# Nanobody designs against a DUF424 family protein

Target, a DUF424 family protein from Infirmifilum: MRRIAVKVHTSGQYTLLAMCDEDLLGKEVNHGRVRVKFTEGFFGDNLLDPDSPELDAMLARADSITAFGRTCVERLARTFPSVSEAMIEVGGIPHVQIFKVPFE

Starting nanobody, numbered sequentially along the chain: QVQLQESGGGLVQPGGSLRLSCAASGSISGSLFIGWYRQAPGKQREQVATIALLDRLVYADSVKGRFTISRDNAKNTVYLQMNSLKPEDTAVYYCNAYWMDSDDDFFISWGQGTQVTVSS

Predicted complex (target, then binder):
Amino acid sequence: MRRIAVKVHTSGQYTLLAMCDEDLLGKEVNHGRVRVKFTEGFFGDNLLDPDSPELDAMLARADSITAFGRTCVERLARTFPSVSEAMIEVGGIPHVQIFKVPFE
Amino acid sequence: QVQLQESGGGLVQPGGSLRLSCAASGSISGSLFIGWYRQAPGKQREQVATIALLDRLVYADSVKGRFTISRDNAKNTVYLQMNSLKPEDTAVYYCNAYWMDSDDDFFISWGQGTQVTVSS
Repeated sequence: MRRIAVKVHTSGQYTLLAMCDEDLLGKEVNHGRVRVKFTEGFFGDNLLDPDSPELDAMLARADSITAFGRTCVERLARTFPSVSEAMIEVGGIPHVQIFKVPFE
Repeated sequence: QVQLQESGGGLVQPGGSLRLSCAASGSISGSLFIGWYRQAPGKQREQVATIALLDRLVYADSVKGRFTISRDNAKNTVYLQMNSLKPEDTAVYYCNAYWMDSDDDFFISWGQGTQVTVSS
């Protein structure tokens, strides 16, 4: 089972969880004029098993999620029903962006 | 580091229209995401409209059909056209962007916000 890199980004009370498959770290992909670099600065150097309770906690707390890679997208599909409709490919890499709706 | 500045907020009657602008101090053509969030007093900040990767447009359900996001890369500006405004749209509107600079550092930038008030 491949691991995933994770990092929480916070601005005030708003949080973004950045995630990518471990094997993407240090790489970049291009899709037309779009370039994505999989840096530790954005995706972190914290490597987790996709089934870890730490990831469960991060997913519960995040207001939005930016994810790249098959392992990340498959993990998110188990928690968020919209992933199959929202998934796209960027340079051949599965990607999903999730914005949670606030309660109340 | 790129800075974002909102403008175009104000007081408007229900059913009216406003156009918000978000001016960036540098190029927005390389941004990963850029768009609009809003926060009413005592409420959580919520996503309103975003231009995501590959120019995908993502709208909150509450604004679909009424709001339109667009950008002009030559002017480094993102717009939010708000039509059929309702009192529930009253909030401070923030521009937000995520990008990587030339040194491969990621930045999350927020503007300071512009007030939109919809009241009779």

All structures and outcomes here are computed predictions, untested by experiment.

## CDR3 and CDR2

The first design, Y98->Q, replaces a CDR3 tyrosine that rests against target L16. The modelled interaction gets weaker. Glutamine only grazes target Y14 and L16, and binder I108 loses target H9. The ring probably fills this space better than a slim polar side chain.

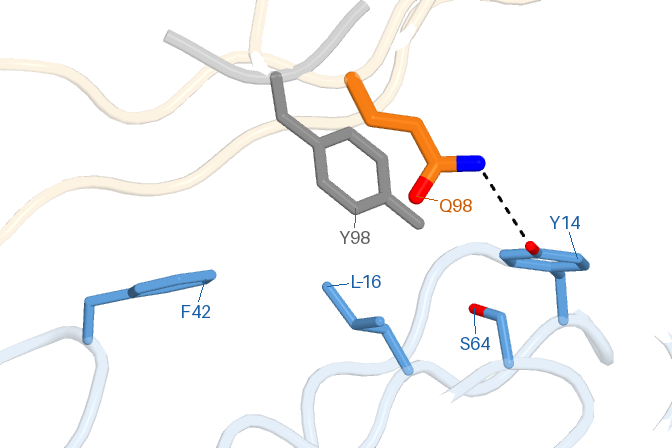
Y98->Q near target Y14, L16, F42 and S64, with the old side chain gray, the new one orange and target residues blue. The close-ups each come from a single predicted structure, whose polar contacts are dashed; only those that persist from model to model count as bonds in the text.

L54->A/V58->A trims CDR2, where L54 sits among target H31, V34, I88 and V90, and V58 touches target F99. The predicted interaction is far weaker, with no reliable placement of the nanobody. Lost hydrophobic surface is a likely cause, though the swaps cannot be judged separately.

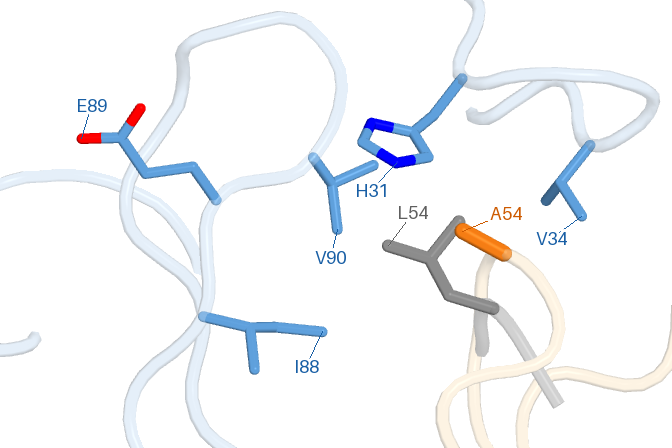
L54->A beside target H31, V34, I88, E89 and V90.

In CDR3, D104->G removes an aspartate that touches target T39 and forms a salt bridge with target K37. This greatly weakens the modelled interaction and leaves the pose uncertain. Glycine drops the charge and also frees the backbone, and either could unsettle the loop.

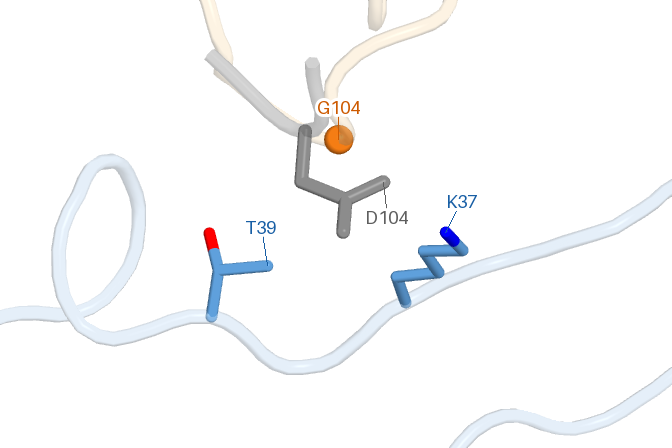
D104->G, overlaid on the earlier pose, with target K37 and T39.

L53->M/L54->Y changes neighbouring CDR2 leucines: L53 lies against target F68 and H95, and L54 in its largely hydrophobic patch. A much weaker interaction is predicted. M53 reaches target V36, F42 and F68, Y54 adds target H95 to the leucine's partners, and binder F33 loses target T66. The extra reach may come at the cost of a snug fit.

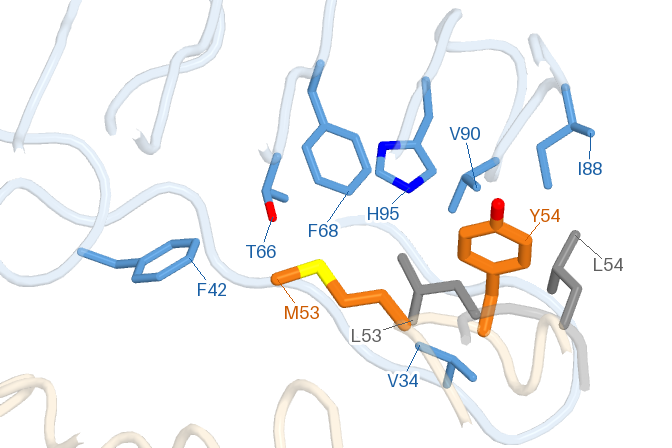
L53->M/L54->Y among target V34, F42, T66, F68, I88, V90 and H95.

L54->S alone puts a small polar residue where leucine meets target H31, V34, I88 and V90. The modelled interaction weakens. Serine hydrogen-bonds to H31 but gives up the aliphatic partners, while binder L53 picks up V34 and V90. Apparently neither makes up for the missing leucine.

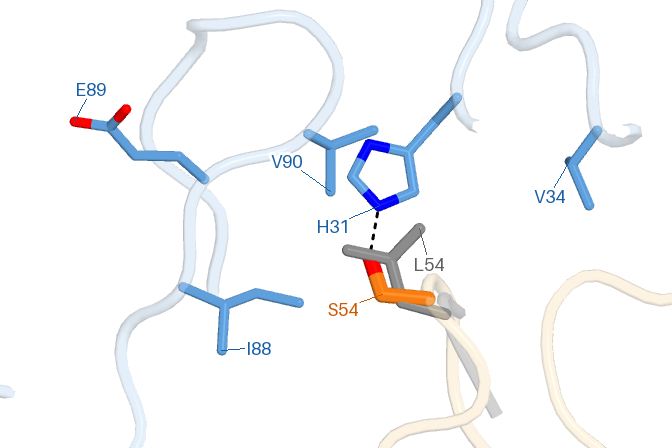
L54->S with target H31, V34, I88, E89 and V90.

R56->L swaps a CDR2 arginine that leans on target I88. The result is a weaker predicted interaction. Leucine still touches I88, so the contacts do not explain the loss.

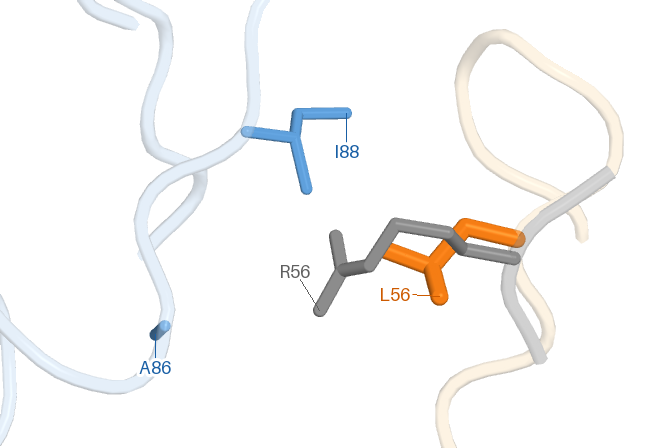
R56->L next to target A86 and I88.

T50->V exchanges a hydroxyl for a methyl on a CDR2 residue that touches target F99. In the model, the interaction gets weaker. Valine keeps F99, but binder F33 loses target T66, so the hydroxyl may help position the neighbouring side chains.

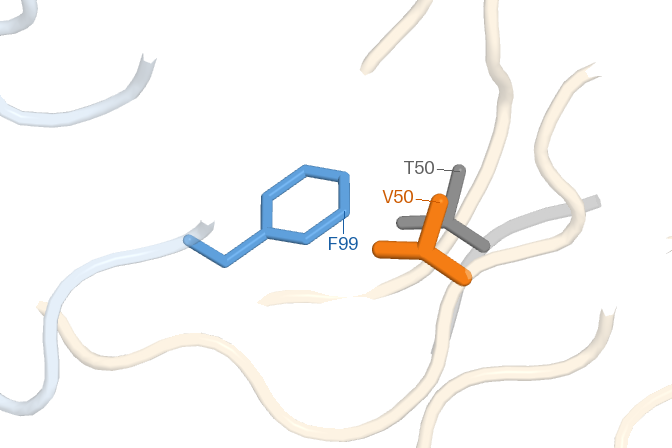
T50->V against target F99.

## The loops facing the target's strands and F42

F33->L/D104->E changes the CDR1 phenylalanine that touches target T66 and Q97, along with the CDR3 aspartate that meets target K37 and T39. The modelled interaction gets stronger, and this design becomes the running best.

L33 keeps only Q97, and binder E104 just brushes T39, without the salt bridge. In the framework, Q39 gains a hydrogen bond to target Q13 while Y37 loses its bond to target Y14. The nanobody may be settling differently, but neither swap can take the credit alone. The lost salt bridge appears dispensable here, suggesting that glycine's earlier cost involved loop shape.

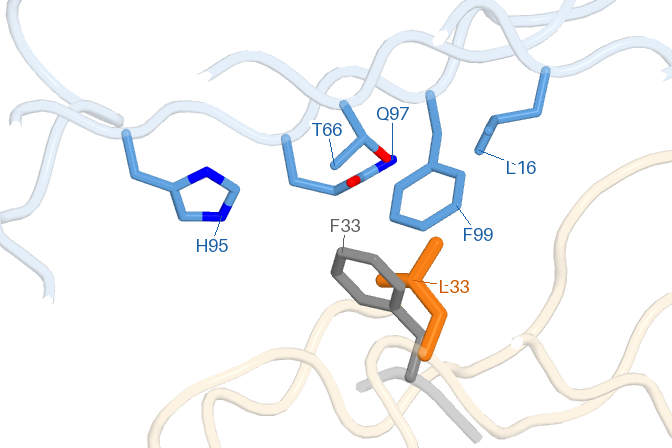
F33->L near target L16, T66, H95, Q97 and F99.

T50->W/L54->P alters the CDR2 residues touching target F99 and the patch around target I88. The predicted interaction weakens sharply, and no dependable pose emerges. Tryptophan may be too bulky, proline may distort the loop, or both.

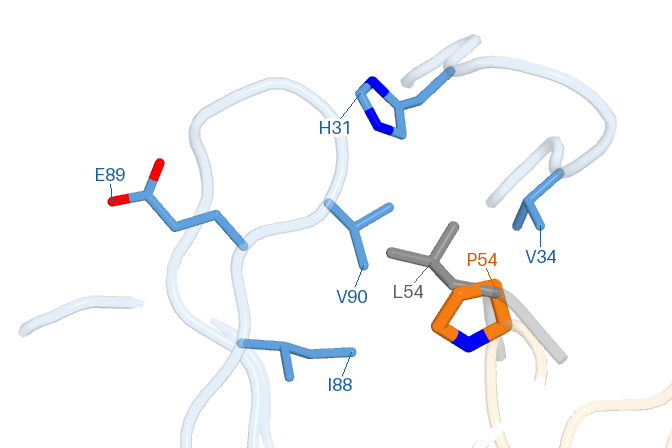
L54->P beside target H31, V34, I88, E89 and V90.

V58->F/F106->W enlarges the CDR2 valine on target F99 and a CDR3 ring that now touches target H9, G41 and F42. The modelled interaction is about the same, so the running best stands. F58 adds target Q97, and W106 meets target V36 and F42 while hydrogen-bonding to the target's K37 backbone. These gains may be offset elsewhere, as binder Q39, E46 and L54 lose target Q13, P102 and V34, respectively.

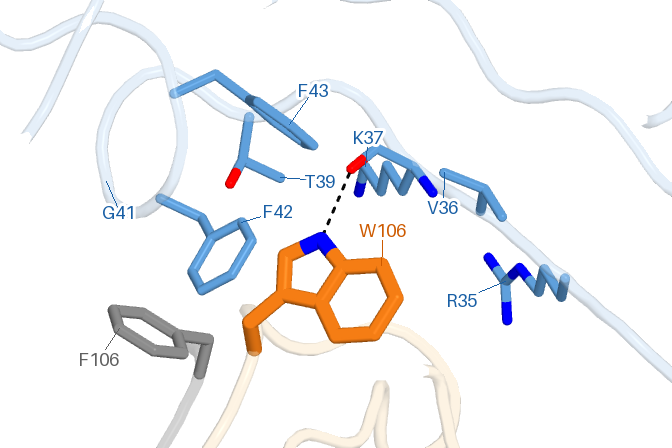
F106->W with target R35, V36, K37, T39, G41, F42 and F43.

L33->N/M100->Q puts amides in place of the CDR1 leucine on target Q97 and the CDR3 methionine now on target F42. The computed interaction gets weaker. N33 hydrogen-bonds to Q97 and Q100 to the target's K37 backbone; binder K43 gains a salt bridge with target E104, while binder R56 leaves target I88. The new polar contacts probably fail to repay the lost nonpolar packing.

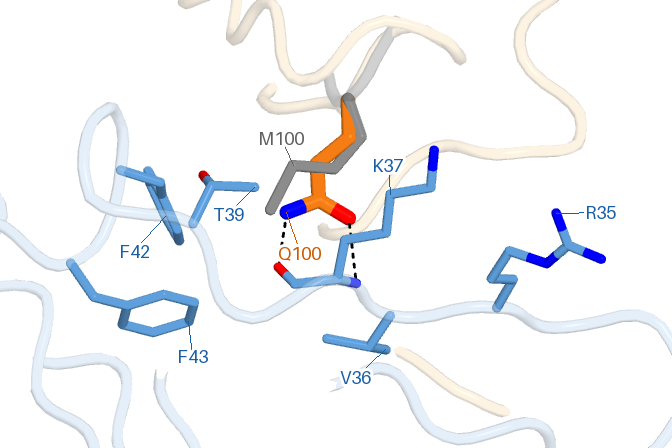
M100->Q near target R35, V36, K37, T39, F42 and F43.

L33->K gives a positive charge to the CDR1 position touching target Q97. The modelled interaction becomes far weaker, and the nanobody has no convincing placement. Burying lysine near target L16 and F99 is likely costly, in keeping with the better results from nonpolar residues here.

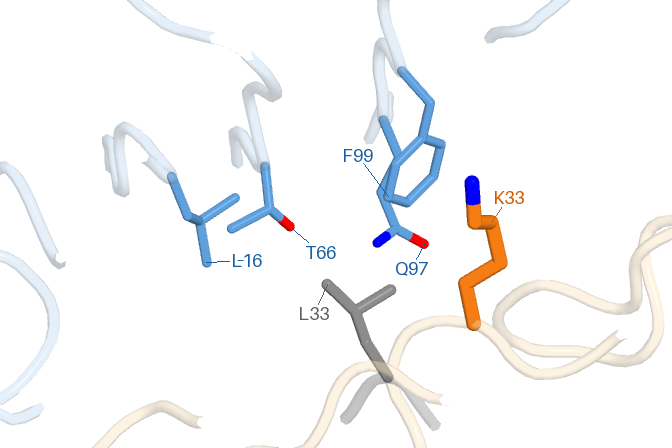
L33->K among target L16, T66, Q97 and F99.

Next door in CDR1, L32->E replaces a leucine that rests on target F42. A stronger interaction is predicted, making this the running best. E32 itself has no lasting target contact. However, binder Y98 gains target F42 and a hydrogen bond to target T66, and binder S31 bonds to the target's R35 backbone, although binder R56 loses target I88. The benefit seems indirect, perhaps because removing leucine lets CDR3 sit closer.

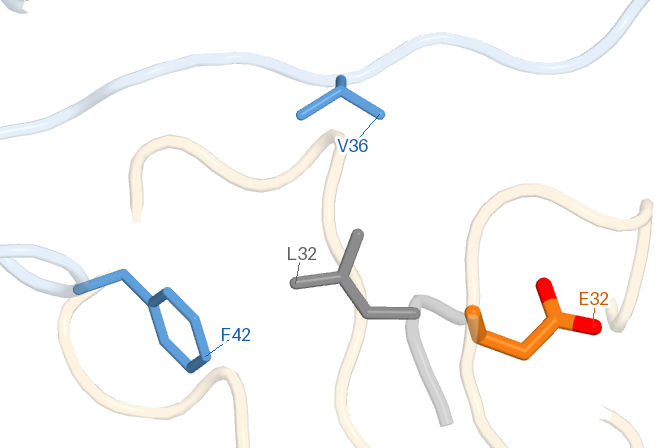
L32->E near target V36 and F42.

## CDR2 and the CDR3 tip

L53->Y/L54->T replaces the leucine on target F68 and H95 and the one among target H31, V34, I88 and V90. The modelled interaction is much weaker, with the binding mode unresolved. Tyrosine may crowd its site, while threonine probably covers too little of the hydrophobic patch.

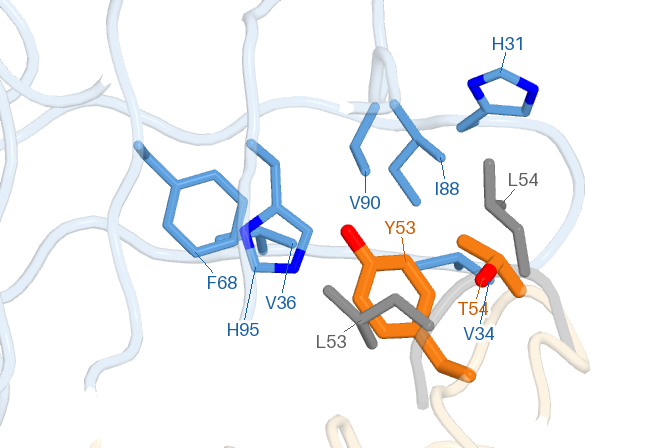
L53->Y/L54->T, overlaid on the earlier pose, with target H31, V34, V36, F68, I88, V90 and H95.

F107->H changes the CDR3 ring that, in the running best, lies against target H9, G41 and F42. The predicted interaction holds roughly level, and the swap is not kept. Histidine makes no persistent target contact, and binder Y98 loses some contact with target T66. Binder F106 takes up target H9, so the neighbouring ring may partly compensate.

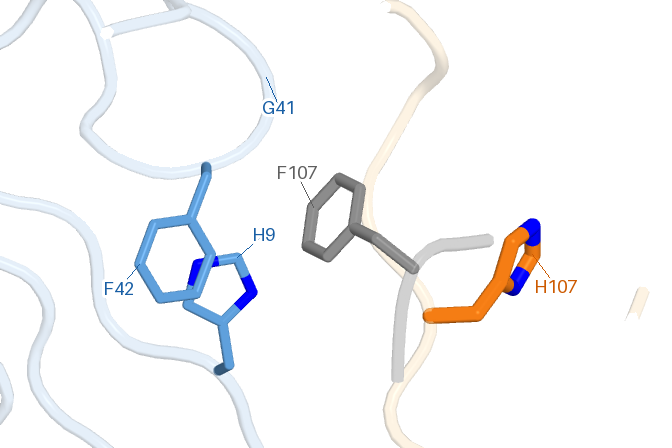
F107->H beside target H9, G41 and F42.

D101->S/S102->Y changes CDR3 residues that touch target R35 and skim target T39, respectively. The modelled interaction gets weaker. S101 stays against R35, Y102 finds no stable partner, and binder Y98 and M100 lose packing with target T66 and F43. Removing an acid beside the arginine could contribute, as could a shift in the loop.

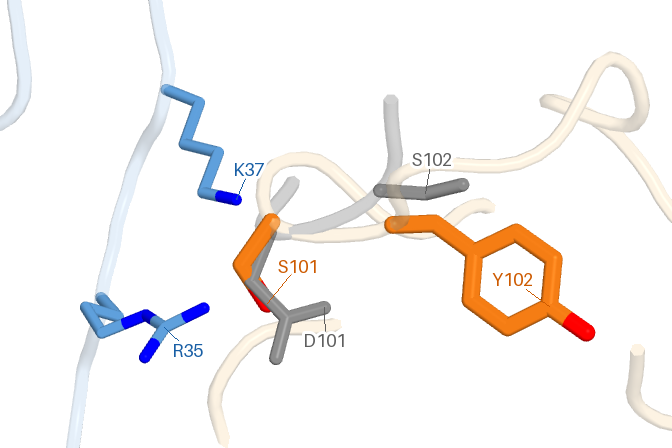
D101->S/S102->Y near target R35 and K37.

## The resulting complex

The best design overall carries L32->E/F33->L/D104->E. Its modelled interaction is far stronger than the starting nanobody's, and its interface is predicted with confidence.

Its sequence: QVQLQESGGGLVQPGGSLRLSCAASGSISGSELIGWYRQAPGKQREQVATIALLDRLVYADSVKGRFTISRDNAKNTVYLQMNSLKPEDTAVYYCNAYWMDSDEDFFISWGQGTQVTVSS

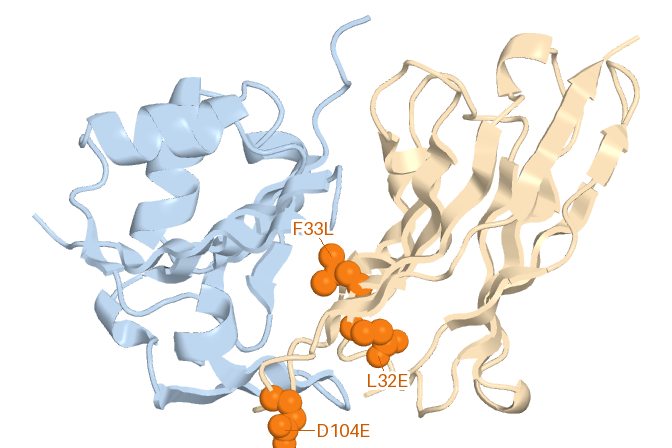
The whole final complex, with the target pale blue, the binder pale orange and side chains that differ from the start as orange spheres.

## What this target wants

The predictions favor leucines at binder positions 53 and 54, covering target F68 and H95 and the patch of H31, V34, I88 and V90. Every design replacing L54 fares worse, though only serine is tried alone. Nearby, they favor keeping T50 against target F99 and retaining R56, whose role is unclear.

In CDR1, the preference is for a nonpolar residue such as leucine at 33, facing target Q97, and for glutamate over leucine at 32, apparently for its effect on other residues.

In CDR3, the favored arrangement has Y98 combining ring contacts to target L16 and F42 with hydrogen bonds to target T66 and Q97. M100 lies against target V36, F42, F43 and F68, while acidic D101 and D103 meet target R35 and K37, the latter through a salt bridge. Positions 106 and 107 seem more tolerant of different rings. Framework residues, including Y37 and W110 against target Y14, extend the interface.

The predictions argue against lysine at 33, glycine at 104, and trading well-fitted hydrophobic side chains for small or polar ones, even when that adds a hydrogen bond.